Nanobody variants against an ACT domain-containing protein from Rhodobacterales

Target, the ACT domain-containing protein: MTSRVRDGQEMIRQMAPKLLPGRFVFRTISDPDEAARLLPLAQASFREAEGLSLILEARPEDRDAFRQITLEVHSALDGVGLSAAVTSELAAREIPVNLVAANHHDHIFVPEHLAEFACDALLRFSRAAGAGTEKD

Starting nanobody, numbered sequentially along the chain: EVQLLESGGGEVQPGGSLRLSCAASGFTISNAALSWYRQAPGKQREWVSHIFDDDSTAYAESVKGRFTISRDNAKNTLYLQMSSLRAEDTAVYYCARYLPTSPRLEIVWGQGTLVTVKP

Predicted structure:
Amino acid sequence: MTSRVRDGQEMIRQMAPKLLPGRFVFRTISDPDEAARLLPLAQASFREAEGLSLILEARPEDRDAFRQITLEVHSALDGVGLSAAVTSELAAREIPVNLVAANHHDHIFVPEHLAEFACDALLRFSRAAGAGTEKD
Amino acid sequence: EVQLLESGGGEVQPGGSLRLSCAASGFTISNAALSWYRQAPGKQREWVSHIFDDDSTAYAESVKGRFTISRDNAKNTLYLQMSSLRAEDTAVYYCARYLPTSPRLEIVWGQGTLVTVKP
């Protein structure tokens, strides 16, 4: 049985960001038949008033795609502060972030051309949290 | 109130060099993250290069080794030094900044400067 991490500093220290392969695009599908066809292929989905919003694998011709960084710590949905700390860290570096908070992990989507730097920034952020704990 | 103003475009022979400038106003460039994009006639805009807040840089594969992004904090100006120019580099070049106050992608664009590499 995998336990979940609830403490914000511990979640930052353990977050273990992983840059996944693949490129993604965000689309909203208003036609119900098309939405039903695409839903099984989607990385994520959300029903909105405008239609079904999907995160789909990008085609080779798609420009300005996103890459996914998964925070491999098993975060609790009622835990404190990981998503806020991560989004604030990347915002301070002026890196745009789209967050998906799933049941086991938080996932972030960043512009593809910034993704390696974003993942490295999160690794350094995680290590800084561990270093502060060791000094105390 | 954030504004970006590109300059330095013009006509150049293949193999030639140009330096593009992007004067920034409404913010201090020294800790900002900024990009260059370009749009060739009849094509969609594409990313060229980025400079991060810590002066780390990234480049599109098509321009690596030929283009250099940099900034001059005293002049509040971003640069793109282009060398070994090719016909396929012909485009309108834009500088861009992602807005730091938005969790979604919002981009401030300049008006662009035209680079023409003669065939």
């Amino acid at each position: 049985m995998t336990s979940r991490v609830r403490d914000g500093q511990e979640m930052i220290r353990q977050m273990a960001p992983k840059l996944l392969p693949g490129r993604f695009v965000f689309r909203t599908i208003s036609d119900p038949d098309e939405a039903a066809r695409l839903l099984p292929l989607a990385q994520a989905s959300f029903r909105e008033a405008e239609g079904l919003s999907l995160i789909l694998e990008a085609r080779p011709e798609d420009r300005d795609a996103f890459r996914q960084i998964t925070l491999e710590v098993h975060s609790a949905l009622d835990g404190v502060g990981l998503s806020a700390a991560v989004t604030s860290e990347l915002a301070a570096r002026e890196i745009p972030v789209n967050l998906v908070a799933a049941n086991h992990h938080d996932h972030i989507f960043v512009p593809e051309h910034l993704a390696e730097f974003a993942c490295d920034a999160l690794l350094r952020f995680s290590r800084a949290a561990g270093a502060g704990t060791e000094k105390d | 109130e954030v504004q970006l103003l590109e300059s330095g475009g013009g006509e150049v022979q293949p193999g030639g060099s140009l330096r593009l400038s992007c004067a920034a106003s409404g913010f201090t460039i020294s800790n900002a993250a900024l990009s260059w994009y370009r749009q060739a006639p009849g094509k969609q805009r594409e990313w060229v290069s980025h400079i991060f807040d810590d002066d780390s840089t990234a480049y599109a594969e098509s321009v690596k080794g030929r283009f250099t992004i940099s900034r001059d904090n005293a002049k509040n100006t971003l640069y793109l030094q282009m060398s070994s120019l090719r016909a396929e580099d012909t485009a309108v070049y834009y500088c861009a900044r992602y807005l730091p106050t938005s969790p979604r992608l919002e981009i401030v664009w300049g008006q662009g400067t035209l680079v023409t590499v003669k065939p």

All structures and effects on binding described here were predicted by computation, not measured.

Swapped into the starting nanobody, the first reference, N31Y, H50W, F52M and D53Y were predicted to impair binding severely. In the binder's CDR2, H50 had rested on target L114, F52 on target L114 and F117, and D53 had formed a salt bridge with target R93. The variant had no reliable pose, perhaps because it added bulk while removing that charge pair.

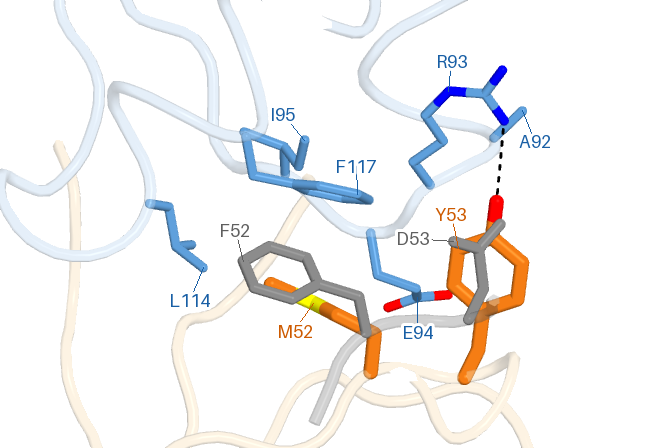
F52M and D53Y near target R93, L114 and F117, with old side chains gray, new ones orange and target residues blue. Dashes in these pictures mark polar contacts in a single prediction; the text counts only contacts that most of the models share.

Checked in silico, D53E with D54S looked like a large downgrade. Both aspartates had formed salt bridges with target R93. Lengthening one and neutralizing the other may have spoiled that pairing, though the complex was too uncertain to show it.

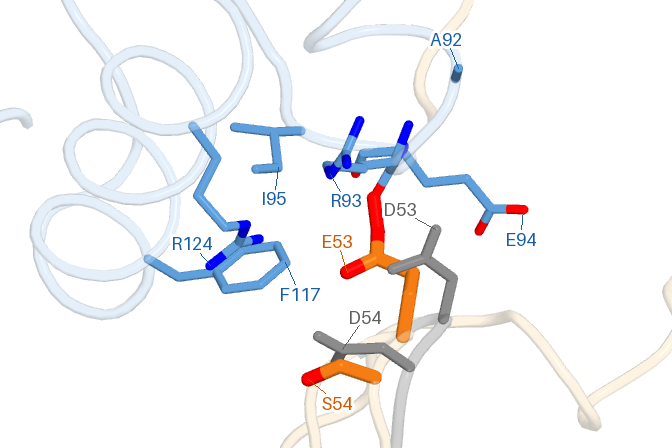
D53E and D54S near target A92, R93 and F117.

In the presence of F52D, D53G, T57S and R104T, predicted binding appeared greatly diminished, with no dependable pose. Binder T57 and R104 had made little contact. Likelier causes were the charge placed beside hydrophobic target L114 and F117, and the removal of an acid paired with target R93.

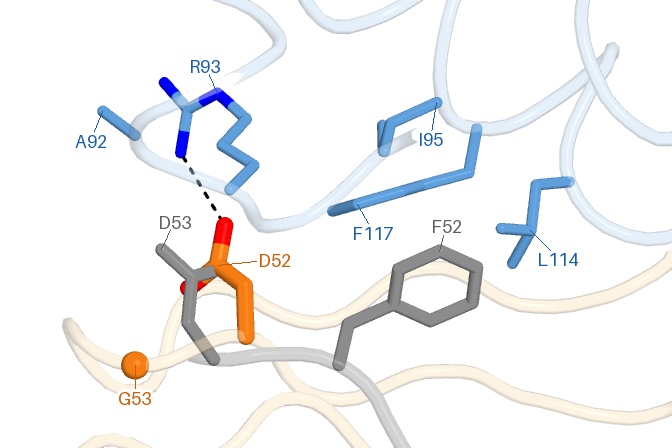
F52D and D53G near target R93, L114 and F117.

The computed change in binding for F52M, D53N, A58L and L105W was an increase, and this variant became the reference. In CDR3, L105 had lain against target F66, P96 and P111, whereas the broader tryptophan covered target A91, E94, I95 and P96. Binder M52 traded target L114 for I95 while keeping F117. Binder N53 replaced the salt bridge with a hydrogen bond to the backbone of target A92, and binder L58 only grazed the surface. These changes apparently outweighed lost packing of binder Y98 on target L114 and binder P100 on target E94, though no mutation could be credited alone.

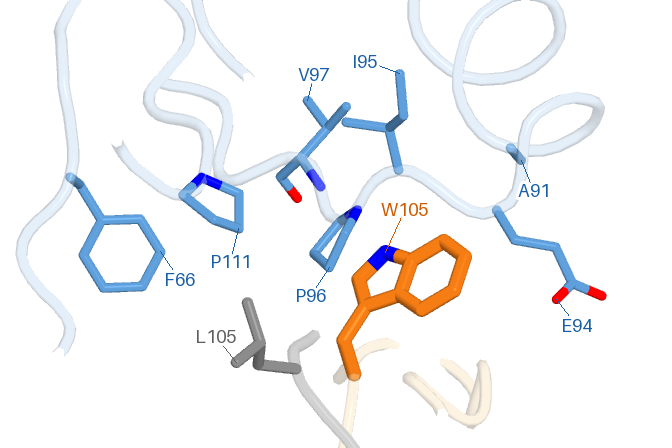
L105W among target F66, A91, E94, I95, P96 and P111.

Introduced into the new reference, S35D, D54L and Y98W sharply weakened modelled binding and left the pose unresolved. Binder S35 and D54 had been marginal contacts, but Y98 had sat against target P96 and P111 and hydrogen-bonded to target H113. Tryptophan lacks the hydroxyl and may have been too large there.

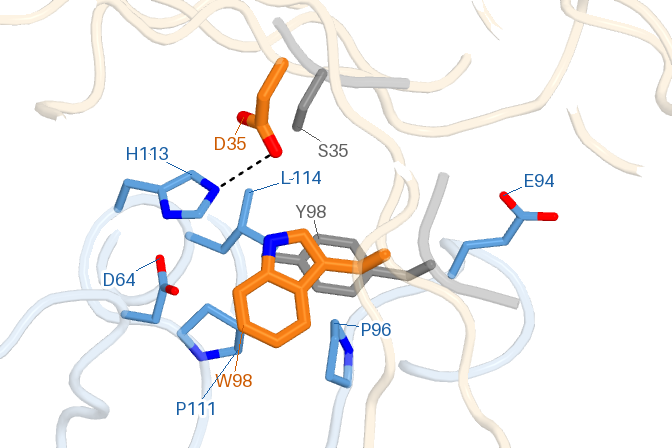
Y98W and S35D near target P96, P111 and H113.

On computation, S35T, Y98F and W105Y looked like a major step down. The mutations were conservative, yet no credible complex emerged. Losing the hydroxyl of binder Y98 near target H113, or shrinking the ring that spanned target A91 and E94 to P96, could have been responsible.

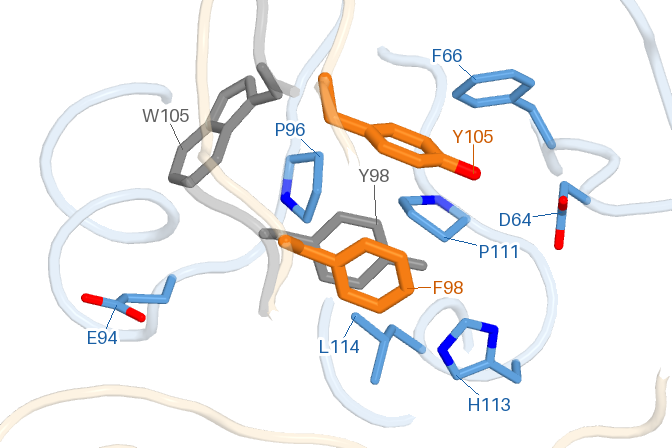
W105Y and Y98F near target E94, P96 and H113.

With A33Y, S35H and M52S present, predicted binding appeared much reduced, and the nanobody could not be placed reliably. In CDR1, the backbone of A33 had hydrogen-bonded to target E94, a close approach that tyrosine might obstruct. Serine at binder position 52 also offered little to cover target I95 and F117.

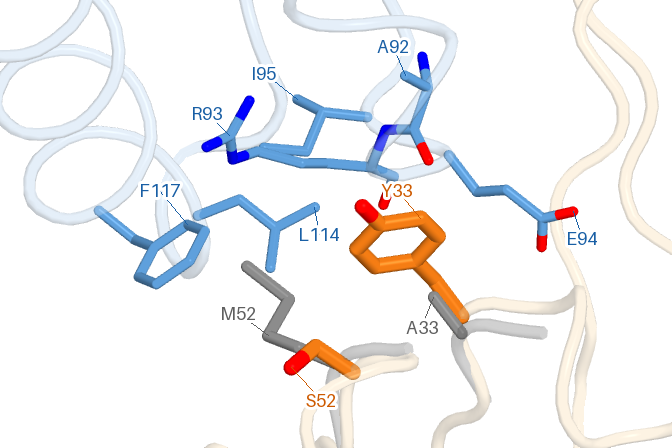
A33Y and M52S laid onto the reference pose, near target E94, I95 and F117.

For S30G, A33S and S56T, the predicted effect was a gain in binding, and all were carried into the reference. Binder S33 kept the backbone bond to target E94 and added a hydrogen bond to the backbone of target R93, suggesting that a small hydroxyl suited this spot. Binder T56 settled against target F117, which serine had only brushed, and binder M52 gained contact with target R93. Position 30 stayed off the interface.

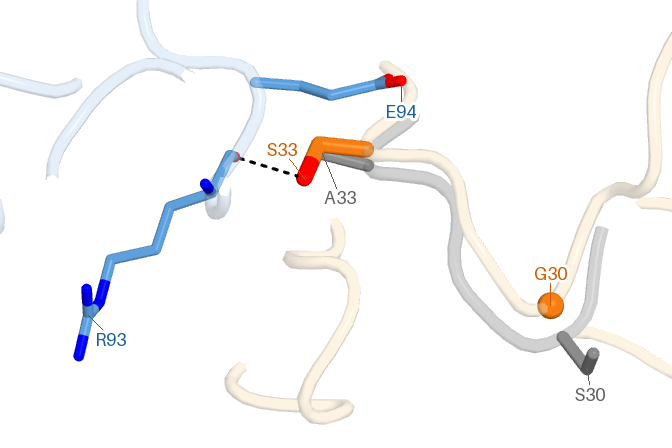
A33S and S30G with target R93 and E94.

Placed in that reference, S33Y, S35F, N53S and R104Y were predicted to damage binding badly and gave no trustworthy pose. Binder S33 and N53 had bonded to the target backbone at R93 and A92, respectively. Replacing both while adding aromatic bulk plausibly disrupted that close fit.

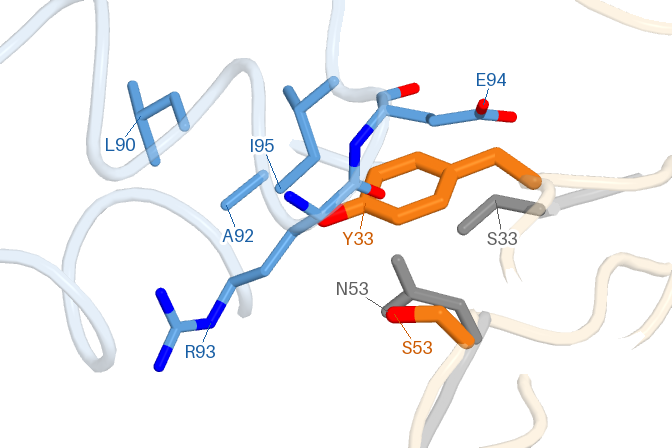
S33Y and N53S laid onto the reference pose, near target A92, R93 and E94.

Modelled together, the reversions N53D and W105L looked like a downgrade. Leucine met only target F66, whereas tryptophan had by now covered target A91 and E94 to V97 and bonded to the V97 backbone. The hydrogen bonds to the backbone of target A92 and R93 also disappeared. Binder D54 regained its salt bridge with target R93, evidently without making up the loss.

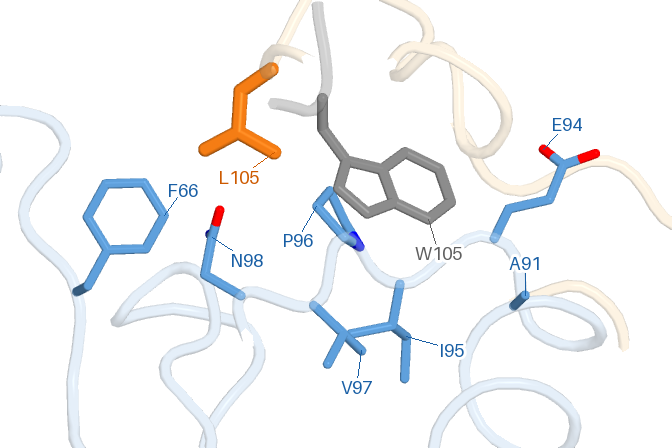
W105L among target F66, A91, P96 and V97.

In the presence of A32M and Y98L, computed binding appeared far weaker. Binder Y98 had contacted target P96 and bonded to H113, while leucine merely skimmed target L114. Binder M32 gained packing on target E94 as binder W105 lost it. Binder S33 shifted a hydrogen bond from target R93 to E94, and framework Q44 moved from target R63 to E61. The new contacts seemed a poor exchange for the old.

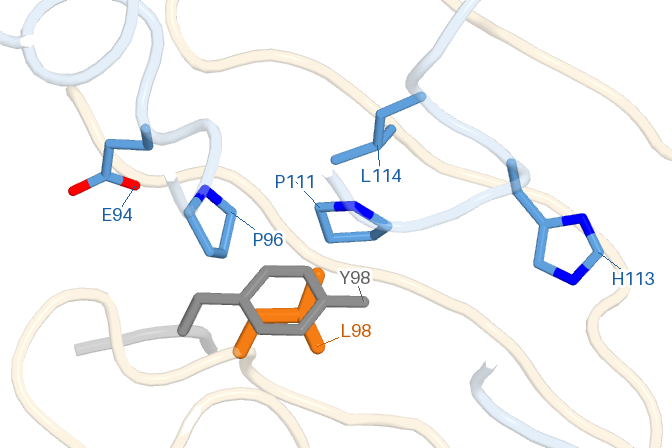
Y98L near target P96, H113 and L114.

The predicted change for N31Q with Y98V was a steep decrease in binding, with no settled pose. Binder N31 had scarcely reached target E94, so suspicion fell on valine, probably too short to replace tyrosine against target P96 and H113.

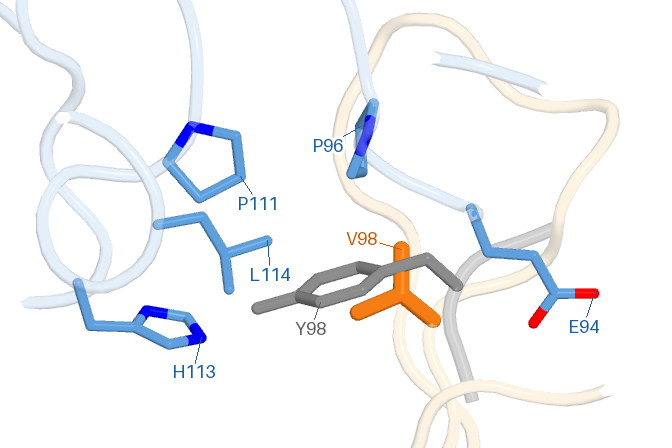
Y98V near target P96, P111 and H113.

Swapped into the reference, S33Y and Y98W strongly impaired modelled binding. The original side chains had supplied hydrogen bonds to target R93 and H113. Both replacements were larger, so crowding was a plausible cause, although the resulting complex was too uncertain to inspect.

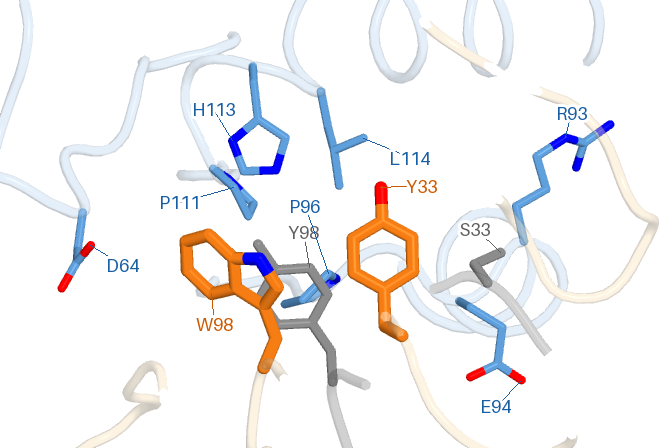
Y98W and S33Y near target R93, E94, P96 and H113.

Assessed in silico, A32Y, L58M and W105F looked like a serious setback and yielded no reliable complex. Binder A32 and L58 had been peripheral. Phenylalanine has less surface than tryptophan and lacks its ring NH, the likely donor to the backbone of target V97, but the added bulk at binder position 32 could also have mattered.

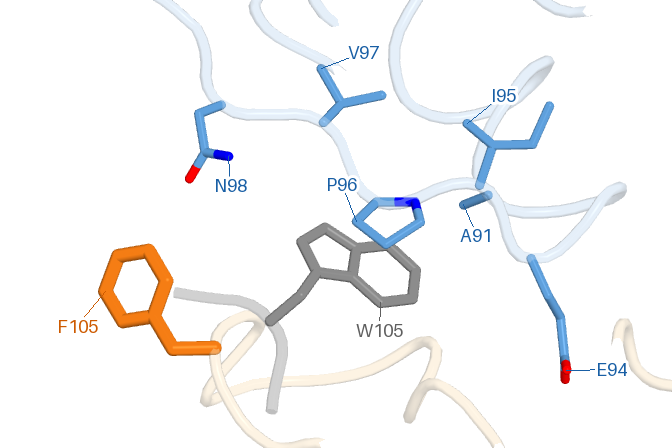
W105F laid onto the reference pose, near target A91, P96 and V97.

With P103G and I107Q in CDR3, predicted binding appeared enhanced, and the variant became the reference. Binder P103 had only grazed target N98, neither new residue made steady contact, and binder W105 lost its packing on target I95. The contacts did not explain the gain; glycine may have let the loop relax.

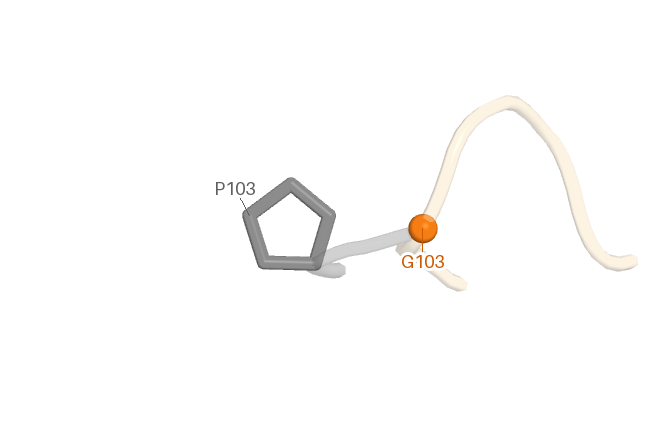
P103G, with no target residue near enough to draw.

For S33G, M52F, T56Q and Q107I, the computed result was a large drop in binding. Glycine kept the backbone bond to target E94 but lost serine's bond to target R93. Binder F52 retained target I95 and F117 while exchanging R93 for L114, binder Q56 still met target F117, and position 107 remained out of contact. A looser hold on target R93 was one possible cause.

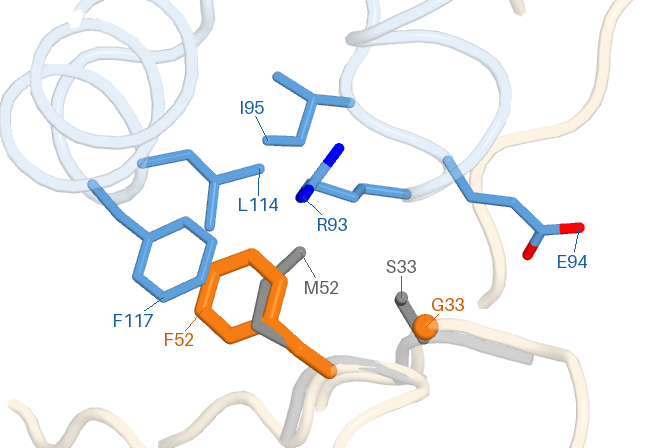
M52F and S33G near target R93, E94, I95, L114 and F117.

Added to the reference, A32N and Y98I were predicted to reduce binding greatly, leaving the pose in doubt. Binder A32 had hardly touched the target, while Y98 had lain against target P96 and P111. Aromatic rings stack well on proline, and branched isoleucine probably could not substitute.

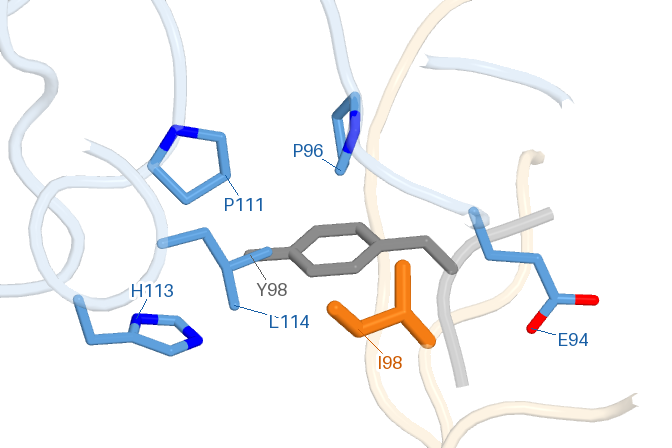
Y98I near target P96, P111 and H113.

The best design carried S30G, A33S, F52M, D53N, S56T, A58L, P103G, L105W and I107Q. It had a confidently modelled interface and was predicted to bind far better than the start.

Final nanobody: EVQLLESGGGEVQPGGSLRLSCAASGFTIGNASLSWYRQAPGKQREWVSHIMNDDTTLYAESVKGRFTISRDNAKNTLYLQMSSLRAEDTAVYYCARYLPTSGRWEQVWGQGTLVTVKP

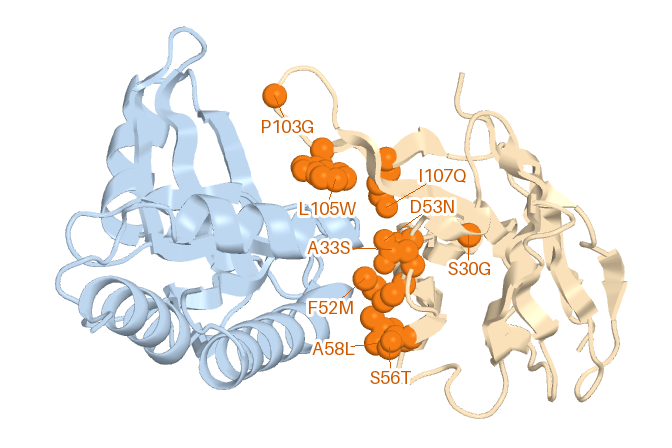
The final complex, with the target pale blue, the binder pale orange and side chains that differ from the start as orange spheres.

Overall, the predictions favored a binder that covered target A91 to P96 and the helix bearing H113, L114 and F117. Around target P96, they preferred tryptophan at binder position 105 and tyrosine at 98. Compact polar side chains, binder S33 and N53, suited the target backbone at R93 and A92, while flexible M52 and the small T56 of the binder covered target F117. Binder H50 met target L114. The untested binder residues Q44 and W47 rested on target R63 and H113, and R45 and R97, also untested, formed salt bridges with target D64 and E94. Binder G103 and Q107 were favored as a pair without steady contact.

The predictions disfavored every variant that replaced binder Y98 or S35, shrank W105, put tyrosine at 33, or put aspartate or serine at 52. Because mutations always came in groups, each of these preferences remained an inference.